# Fitting a helical minibinder to a lipocalin-like domain

The strands of this site present methionines, leucines and phenylalanines interspersed with lysines and acidic residues. A binder has to cover the greasy side chains without stranding the charged ones away from water or a partner. The target is a lipocalin-like domain-containing protein from Gemmataceae, and the binder is a 91-residue minibinder. All structures and outcomes here come from computed predictions, with no affinity measured.

Target sequence: MRTLLGLGIVLAVVCGAHAADEKKLDAKKLVGKWEPVNPKKGEAMVMEFTKDGKLTVTGDMGGKELKIEGTYTLEGDKLSFVLKFMDNEIKETVTLTKLTDDEMEGKDKGGKVESFKKVKPK

Starting binder: SNEIEEEIEELIEEAEEDLEELKELVKILAKTDAPFYIIEILMYIHYNIVSIEDIIKELKKKGADKKDIEEIKEKLEENKEETNEVLKANN

Folding the sequences together gives this model.
């Protein structure tokens, strides 16, 4: 009977490995429109993530409206995106440290943190 | 006057050089791992490109006067400073 306790420890280790899958963020929470918590002066920016994997960035800077289009994937806690800009593809991968229905926070490879909030429907 | 027209031609050349520098910056960003705020950088680059293109269009129109030239010089200097800030922050 005590040897079964040893098997229980092994099962607990296996369960601990499955607990590491808790880094998998819910992609449905990402769907929608997001704006920076701390926008730059005179800047309005909205990122929209669609259910089918499209990313659209729209904004206005100095009265000039801007639109940048691309795609994204969320794998675990890694958000990867490709933006198409002036016949170039700009690729970035960030680690999301927070993703709720209302808040998103990410950290780049240099440790810089950026925070976004969900745009509320009017 | 010929002095005004010569100054306009010099500003167009400066603006076209600034535009080419921004286009090269996009190619550099496309080849490197960019920071998480790349979206904001691209928005800035796009804004500056459009602004410089508008400046070039304004300079090529007839009727630009000395006041118009001074306003455009200030705008070009602002775009150059903002571009340098973006380059500095990307290091």
């Amino acid at each position: 009977m005590r040897t079964l306790l040893g098997l229980g420890i092994v099962l607990a280790v296996v369960c601990g490995a499955h607990a590491a899958d808790e880094k998998k963020l819910d992609a449905k929470k990402l769907v929608g429109k997001w704006e920076p918590v701390n926008p730059k002066k005179g800047e309005a920016m909205v990122m929209e993530f669609t259910k089918d994997g499209k990313l659209t960035v729209t904004g206005d800077m100095g009265g000039k409206e801007l639109k940048i289009e691309g795609t994204y994937t969320l794998e675990g806690d890694k958000l990867s995106f490709v933006l198409k800009f002036m016949d170039n593809e700009i690729k970035e991968t960030v680690t999301l440290t927070k993703l709720t229905d209302d808040e998103m926070e990410g950290k780049d490879k240099g440790g810089k943190v950026e925070s976004f909030k969900k745009v509320k429907p009017k | 006057s010929n002095e005004i027209e010569e100054e306009i031609e010099e500003l167009i050349e400066e603006a076209e050089e600034d535009l080419e520098e921004l286009k090269e910056l996009v190619k550099i960003l496309a080849k490197t791992d960019a920071p998480f705020y790349i979206i904001e950088i691209l928005m800035y680059i796009h804004y500056n490109i459009v602004s410089i293109e508008d400046i070039i269009k304004e300079l090529k129109k007839k009727g630009a006067d000395k006041k118009d030239i001074e306003e455009i010089k200030e705008k070009l200097e602002e775009n150059k400073e903002e571009t340098n800030e973006v380059l500095k922050a990307n290091n």

The starting binder meets the target mainly through helix 2, with help from helix 1 and the loop between them. Each design is compared with its parent, the best design so far. Mutations are always in the binder.

## Design 1: D33W

With D33W, predicted binding is reduced. The loop aspartate forms a salt bridge with target K109, whereas tryptophan rests against target K91, and binder F36 loses touch with target G106. The new contact apparently does not repay these losses.

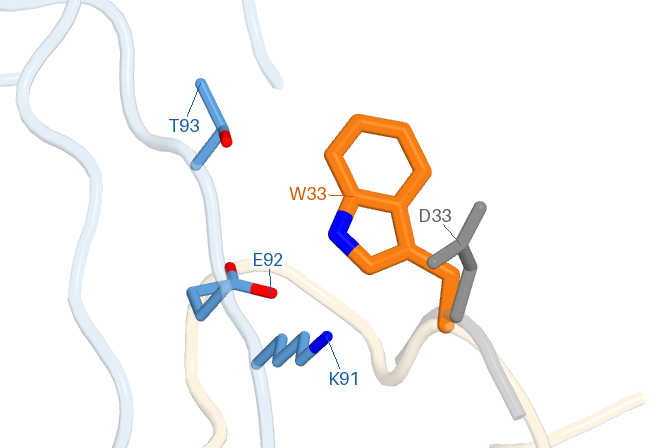
D33W near target K91, E92 and T93, with the old side chain gray (overlaid on the new pose), the new one orange and target residues blue. Each close-up shows one of several predicted models, with close polar atoms joined by dashes; the description keeps to bonds found in a majority of the models.

## Design 2: A30L+L42I+V50A

Predicted binding is greatly reduced by A30L+L42I+V50A. In the parent, A30 touches target N88, L42 lies against target L83, F85 and I90, and V50 meets target K64. The mutant has no reliable pose, so the cause cannot be traced.

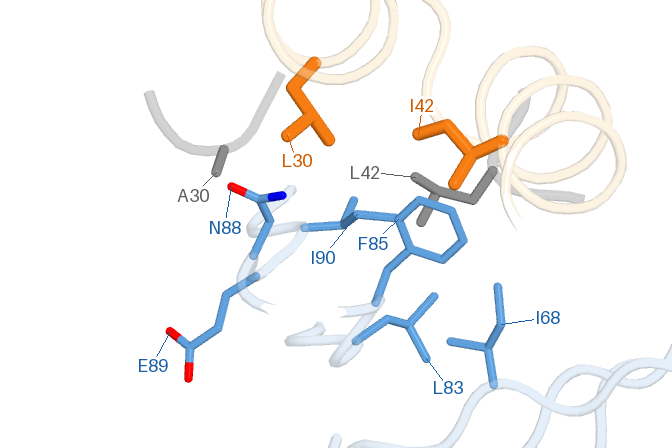
L42I and A30L with target L83, F85, N88 and I90.

## Design 3: I28L+Y37E

I28L+Y37E leaves predicted binding essentially unchanged. Position 28 makes no lasting target contact either way. Glutamate at 37 keeps the tyrosine's contact with target K112 and adds a salt bridge to it, but also sits near target E114. Attraction and repulsion may cancel. The parent stays.

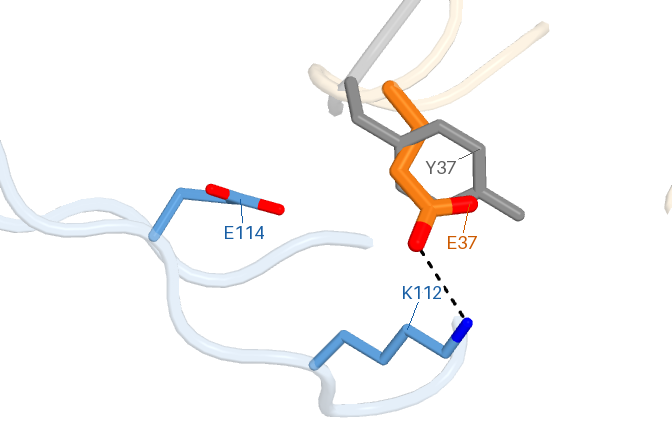
Y37E beside target K112 and E114.

## Design 4: A30V+L42F

For A30V+L42F, predicted binding is reduced. Valine still touches target N88. Phenylalanine keeps target F85 and I90 but loses L83, while binder I38 separates from target I90. The ring may fit less snugly than leucine, though the valine could also contribute.

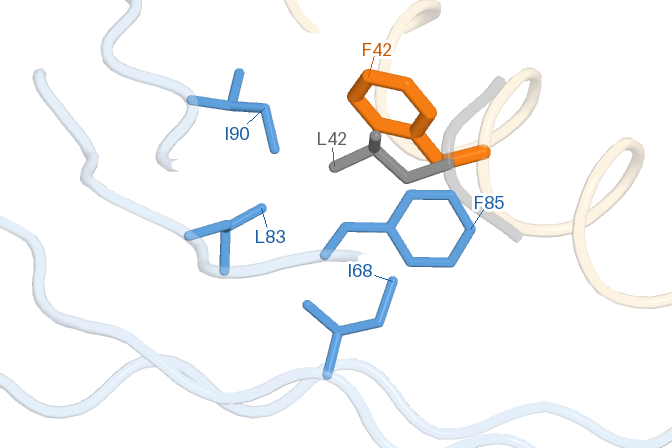
L42F among target I68, L83, F85 and I90.

## Design 5: E40Y+H46I

The pair E40Y+H46I reduces predicted binding. In the parent, E40 lies by target K40 and the like-charged E43, and H46 touches target L66 and F85. Removing a repulsion sounds useful, but the mutant's placement is too uncertain to show what either residue does.

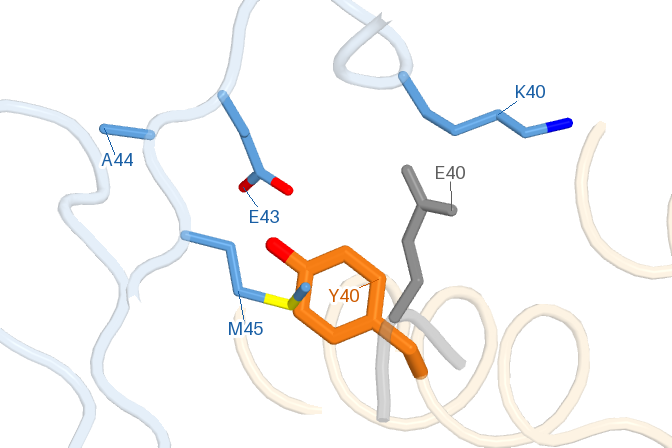
E40Y near target K40, E43 and M45.

## Design 6: E40F+D54E

Predicted binding is about the same with E40F+D54E. Phenylalanine removes the repulsion with target E43 and reaches target P36, M45 and F116, while E54 preserves the salt bridge to target K64. Binder L42 loses target F85, however, which may offset the added nonpolar contact. The parent stays.

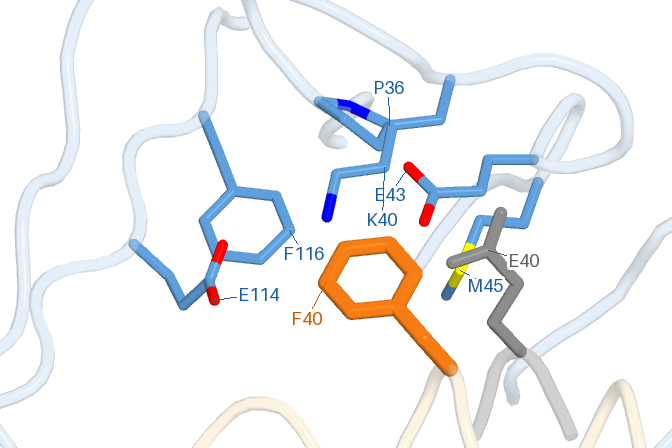
E40F with target P36, E43, M45 and F116.

## Design 7: V26N+T32E+F36L

With V26N+T32E+F36L, predicted binding is sharply reduced, and no dependable pose emerges. In the parent, V26 touches target F85, M86 and N88, T32 grazes target K91, and F36 spreads across target V94, G106, D108, E114 and F116. Losing that ring is a plausible cause, but so is making position 26 polar.

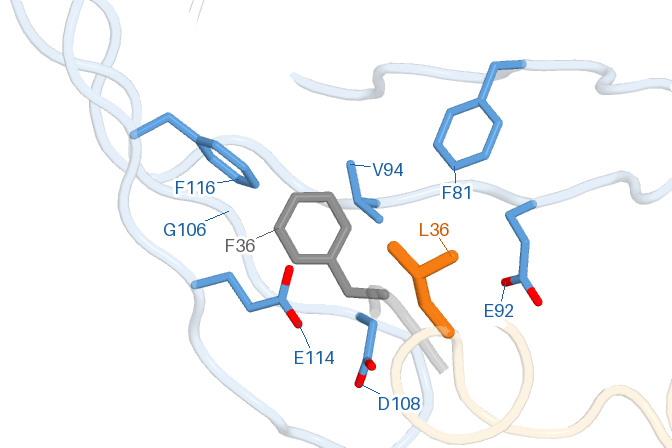
F36L with target F81, V94, E114 and F116.

## Design 8: L29A+Y47Q

L29A+Y47Q improves predicted binding. Alanine gives up a faint contact with target I90. At 47, tyrosine touches target M61, G62 and K64, whereas glutamine lies along M61 and L66.

The whole pose shifts. Binder K23 and V26 in helix 1 lose contacts, and binder P35 settles against target F81, E92 and V94. The smaller side chains may permit a better seating, although neither can be credited alone. This design becomes the parent.

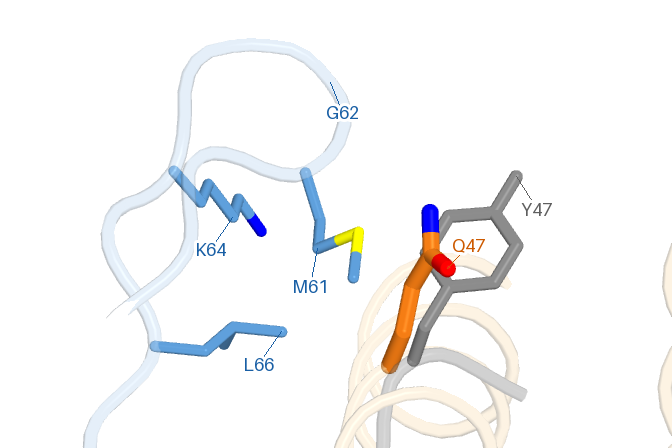
Y47Q beside target M61, G62, K64 and L66.

## Design 9: L42F+K80R+L87Q

Predicted binding is greatly reduced for L42F+K80R+L87Q. F42 retains leucine's partners, target F85 and I90. The visible losses are in helix 3, which touches the target in the parent's shifted pose: R80 leaves target M86, and Q87 leaves target F85, N88 and I90. Binder T83 and N84 lose contacts too, suggesting that this helix no longer supports the interface.

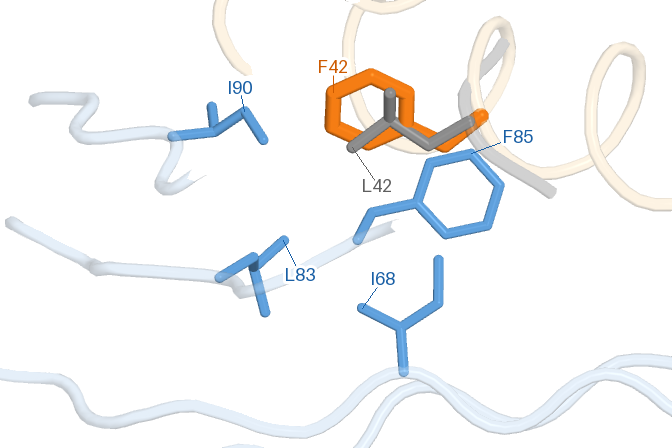
L42F with target I68, L83, F85 and I90.

## Design 10: L87I

L87I alone reduces predicted binding. Isoleucine keeps the same partners, target F85, N88 and I90. Elsewhere, binder I38 loses target E92 and binder Y37 gains target K40. These changes explain little, though branching next to the backbone may suit this helical position less well.

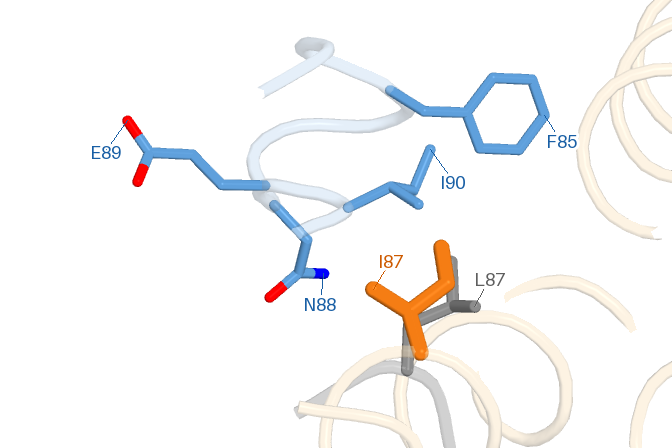
L87I next to target F85, N88 and I90.

## Design 11: F36H+T83W

F36H+T83W leaves predicted binding much reduced, with no trustworthy pose. The parent's F36 now nestles among target M47, L79, V94 and F116, beside E114, and T83 touches target M86. Polar histidine probably suits that greasy pocket poorly, but a bulky tryptophan could also disrupt the fit.

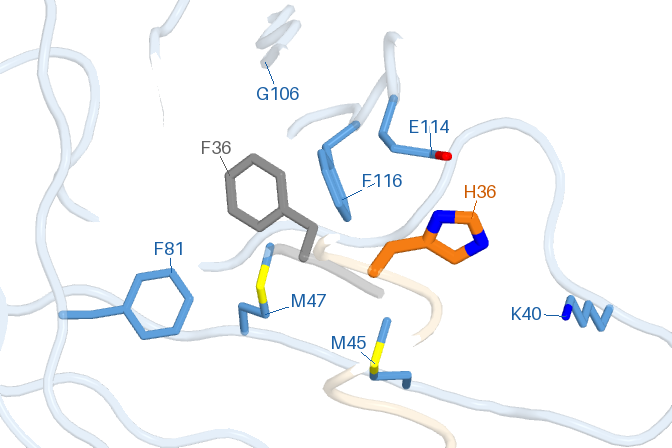
F36H with target M45, M47, F81 and F116.

## Design 12: P35G+Y37E+K88R

Predicted binding is improved with P35G+Y37E+K88R. Glycine gives up proline's contacts with target F81, V94 and D108 but hydrogen-bonds through its backbone to target E92. Unlike proline, it has an amide hydrogen to donate. Position 37 trades a backbone hydrogen bond to target E114 for a salt bridge with target K112, and position 88 still only brushes target N88.

Binder I38 gains target F81 and I90, and binder I39 gains target M45, suggesting that helix 2 seats more closely. The credit cannot be divided, and all three mutations pass into the new parent.

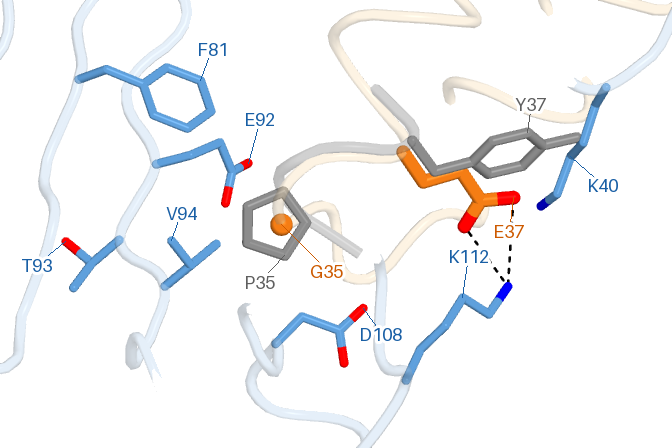
P35G and Y37E with target F81, E92, V94 and K112.

## Design 13: E40R+L42H

With E40R+L42H, predicted binding is reduced. Arginine replaces a repulsion from target E114 with salt bridges to target E43 and E114. Histidine keeps leucine's contacts but sets a polar ring against target F85 and I90, while binder F36 and I38 lose nonpolar contacts. Poorer packing may outweigh the better charge pairing.

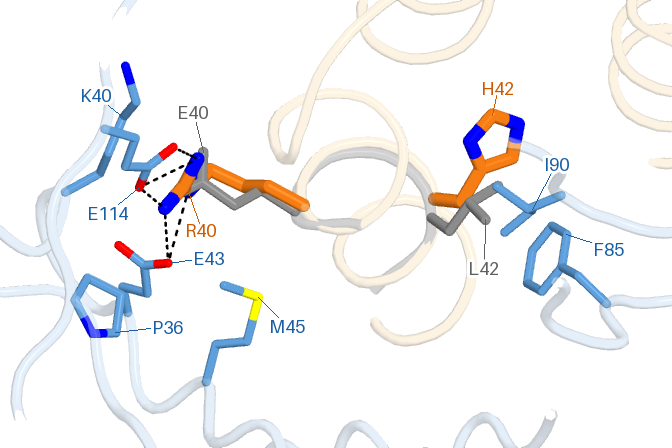
E40R and L42H with target E43, F85, I90 and E114.

## Design 14: L87I

On this parent, L87I again reduces predicted binding. Target F85, N88 and I90 remain in contact, but binder F36, I38 and I39 lose target M104, F81 and M45, respectively. Leucine's shape may help hold helix 2 in place, since an isomer with the same partners does not substitute for it.

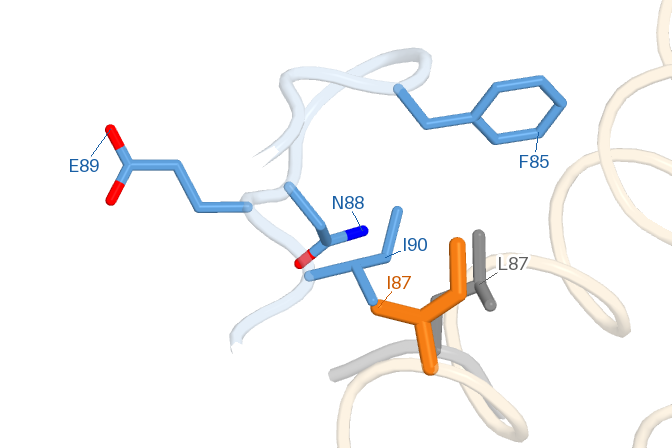
L87I with target F85, N88, E89 and I90.

## Design 15: E37G+Y44F+L87V

Predicted binding is reduced by E37G+Y44F+L87V. Glycine drops the salt bridge to target K112. Phenylalanine touches target E43 but lacks the hydroxyl for tyrosine's hydrogen bond to the backbone of target K40. Valine keeps target N88 and I90 but no longer reaches F85. Any of these losses could matter.

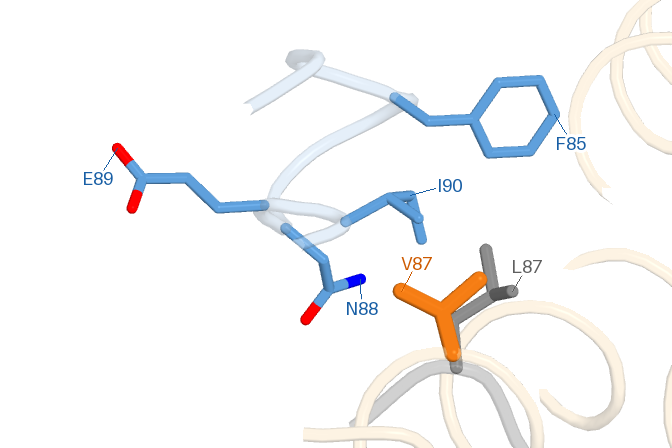
L87V beside target F85, N88 and I90.

## Design 16: A34G

A34G improves predicted binding. Alanine rests against target E92, whereas glycine only skims E92 and D108. Binder D33 also approaches the like-charged target D108, and binder F36 loses target F81, so the contacts do not explain the gain. A second glycine may let the loop adopt a less strained shape. This design becomes the parent.

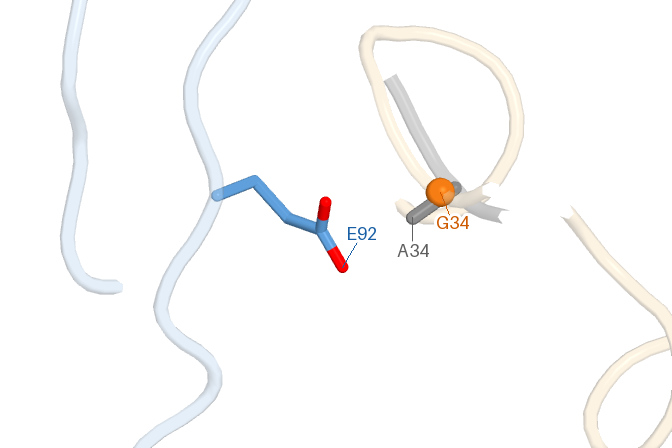
A34G beside target E92.

## Design 17: I38L+H46L

For I38L+H46L, predicted binding is improved. L38 keeps target I90 and E92 but not F81. L46 has histidine's partners, target L66 and F85, and its hydrocarbon side chain probably matches them better. Binder Q47 also gains a hydrogen bond to the backbone of target D60. Neither mutation is tested alone, and both are carried forward.

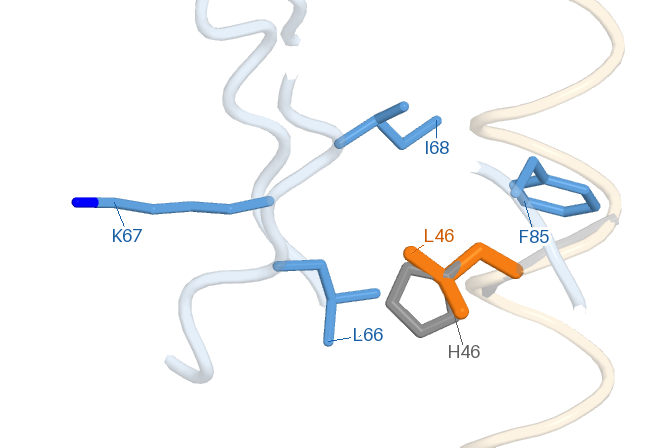
H46L with target L66, I68 and F85.

## Design 18: E37A+V50I

E37A+V50I reduces predicted binding. Alanine escapes a repulsion from target D108 and still touches target K112, but the salt bridge is gone. Isoleucine keeps target M61 and L66 and loses K64. Binder L38, I39 and L46 each lose a nonpolar contact, so the missing charge, the added bulk or both may unsettle helix 2.

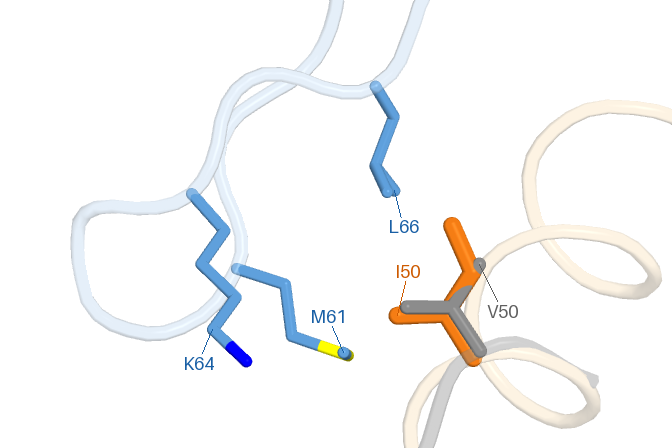
V50I near target M61, K64 and L66.

## The resulting binder

Design 17 is the best overall, carrying L29A+A34G+P35G+Y37E+I38L+H46L+Y47Q+K88R. Its predicted binding is greatly improved over the start, and its interface is modelled with confidence.

Final binder: SNEIEEEIEELIEEAEEDLEELKELVKIAAKTDGGFELIEILMYILQNIVSIEDIIKELKKKGADKKDIEEIKEKLEENKEETNEVLRANN

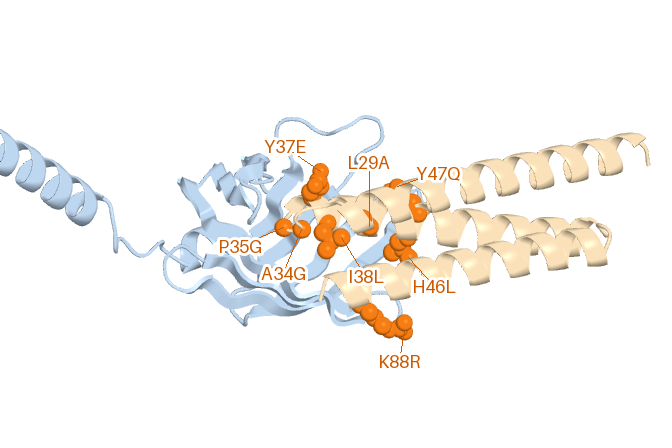
The final complex, with the target pale blue, the binder pale orange and side chains that differ from the start as orange spheres.

## What this target wants

The predictions favor a nonpolar face on helix 2. Binder F36 sits in a pocket that includes target M47, L79, V94, L96, M104 and F116. Binder I39 and M43 cover the area around target V57, while leucines at 38, 42 and 46 together cover target L66, F85 and I90. Every design replacing F36 or L42 fares worse, although each carries other mutations too.

The best-isolated preferences are glycine over alanine at binder position 34 and leucine over isoleucine at 87, where helix 3 meets target F85 and I90. Glycine at 35 and the smaller residues at 29 and 47 are favored as parts of combinations.

Around the rim, the favored design pairs binder E37 with target K112 and binder D54 with target K64, and uses binder Y44 and Q47 to hydrogen-bond to the target backbone. The predictions argue against polar side chains on the greasy face, shorter or β-branched residues at 87, and adding bulk or salt bridges at the expense of existing packing.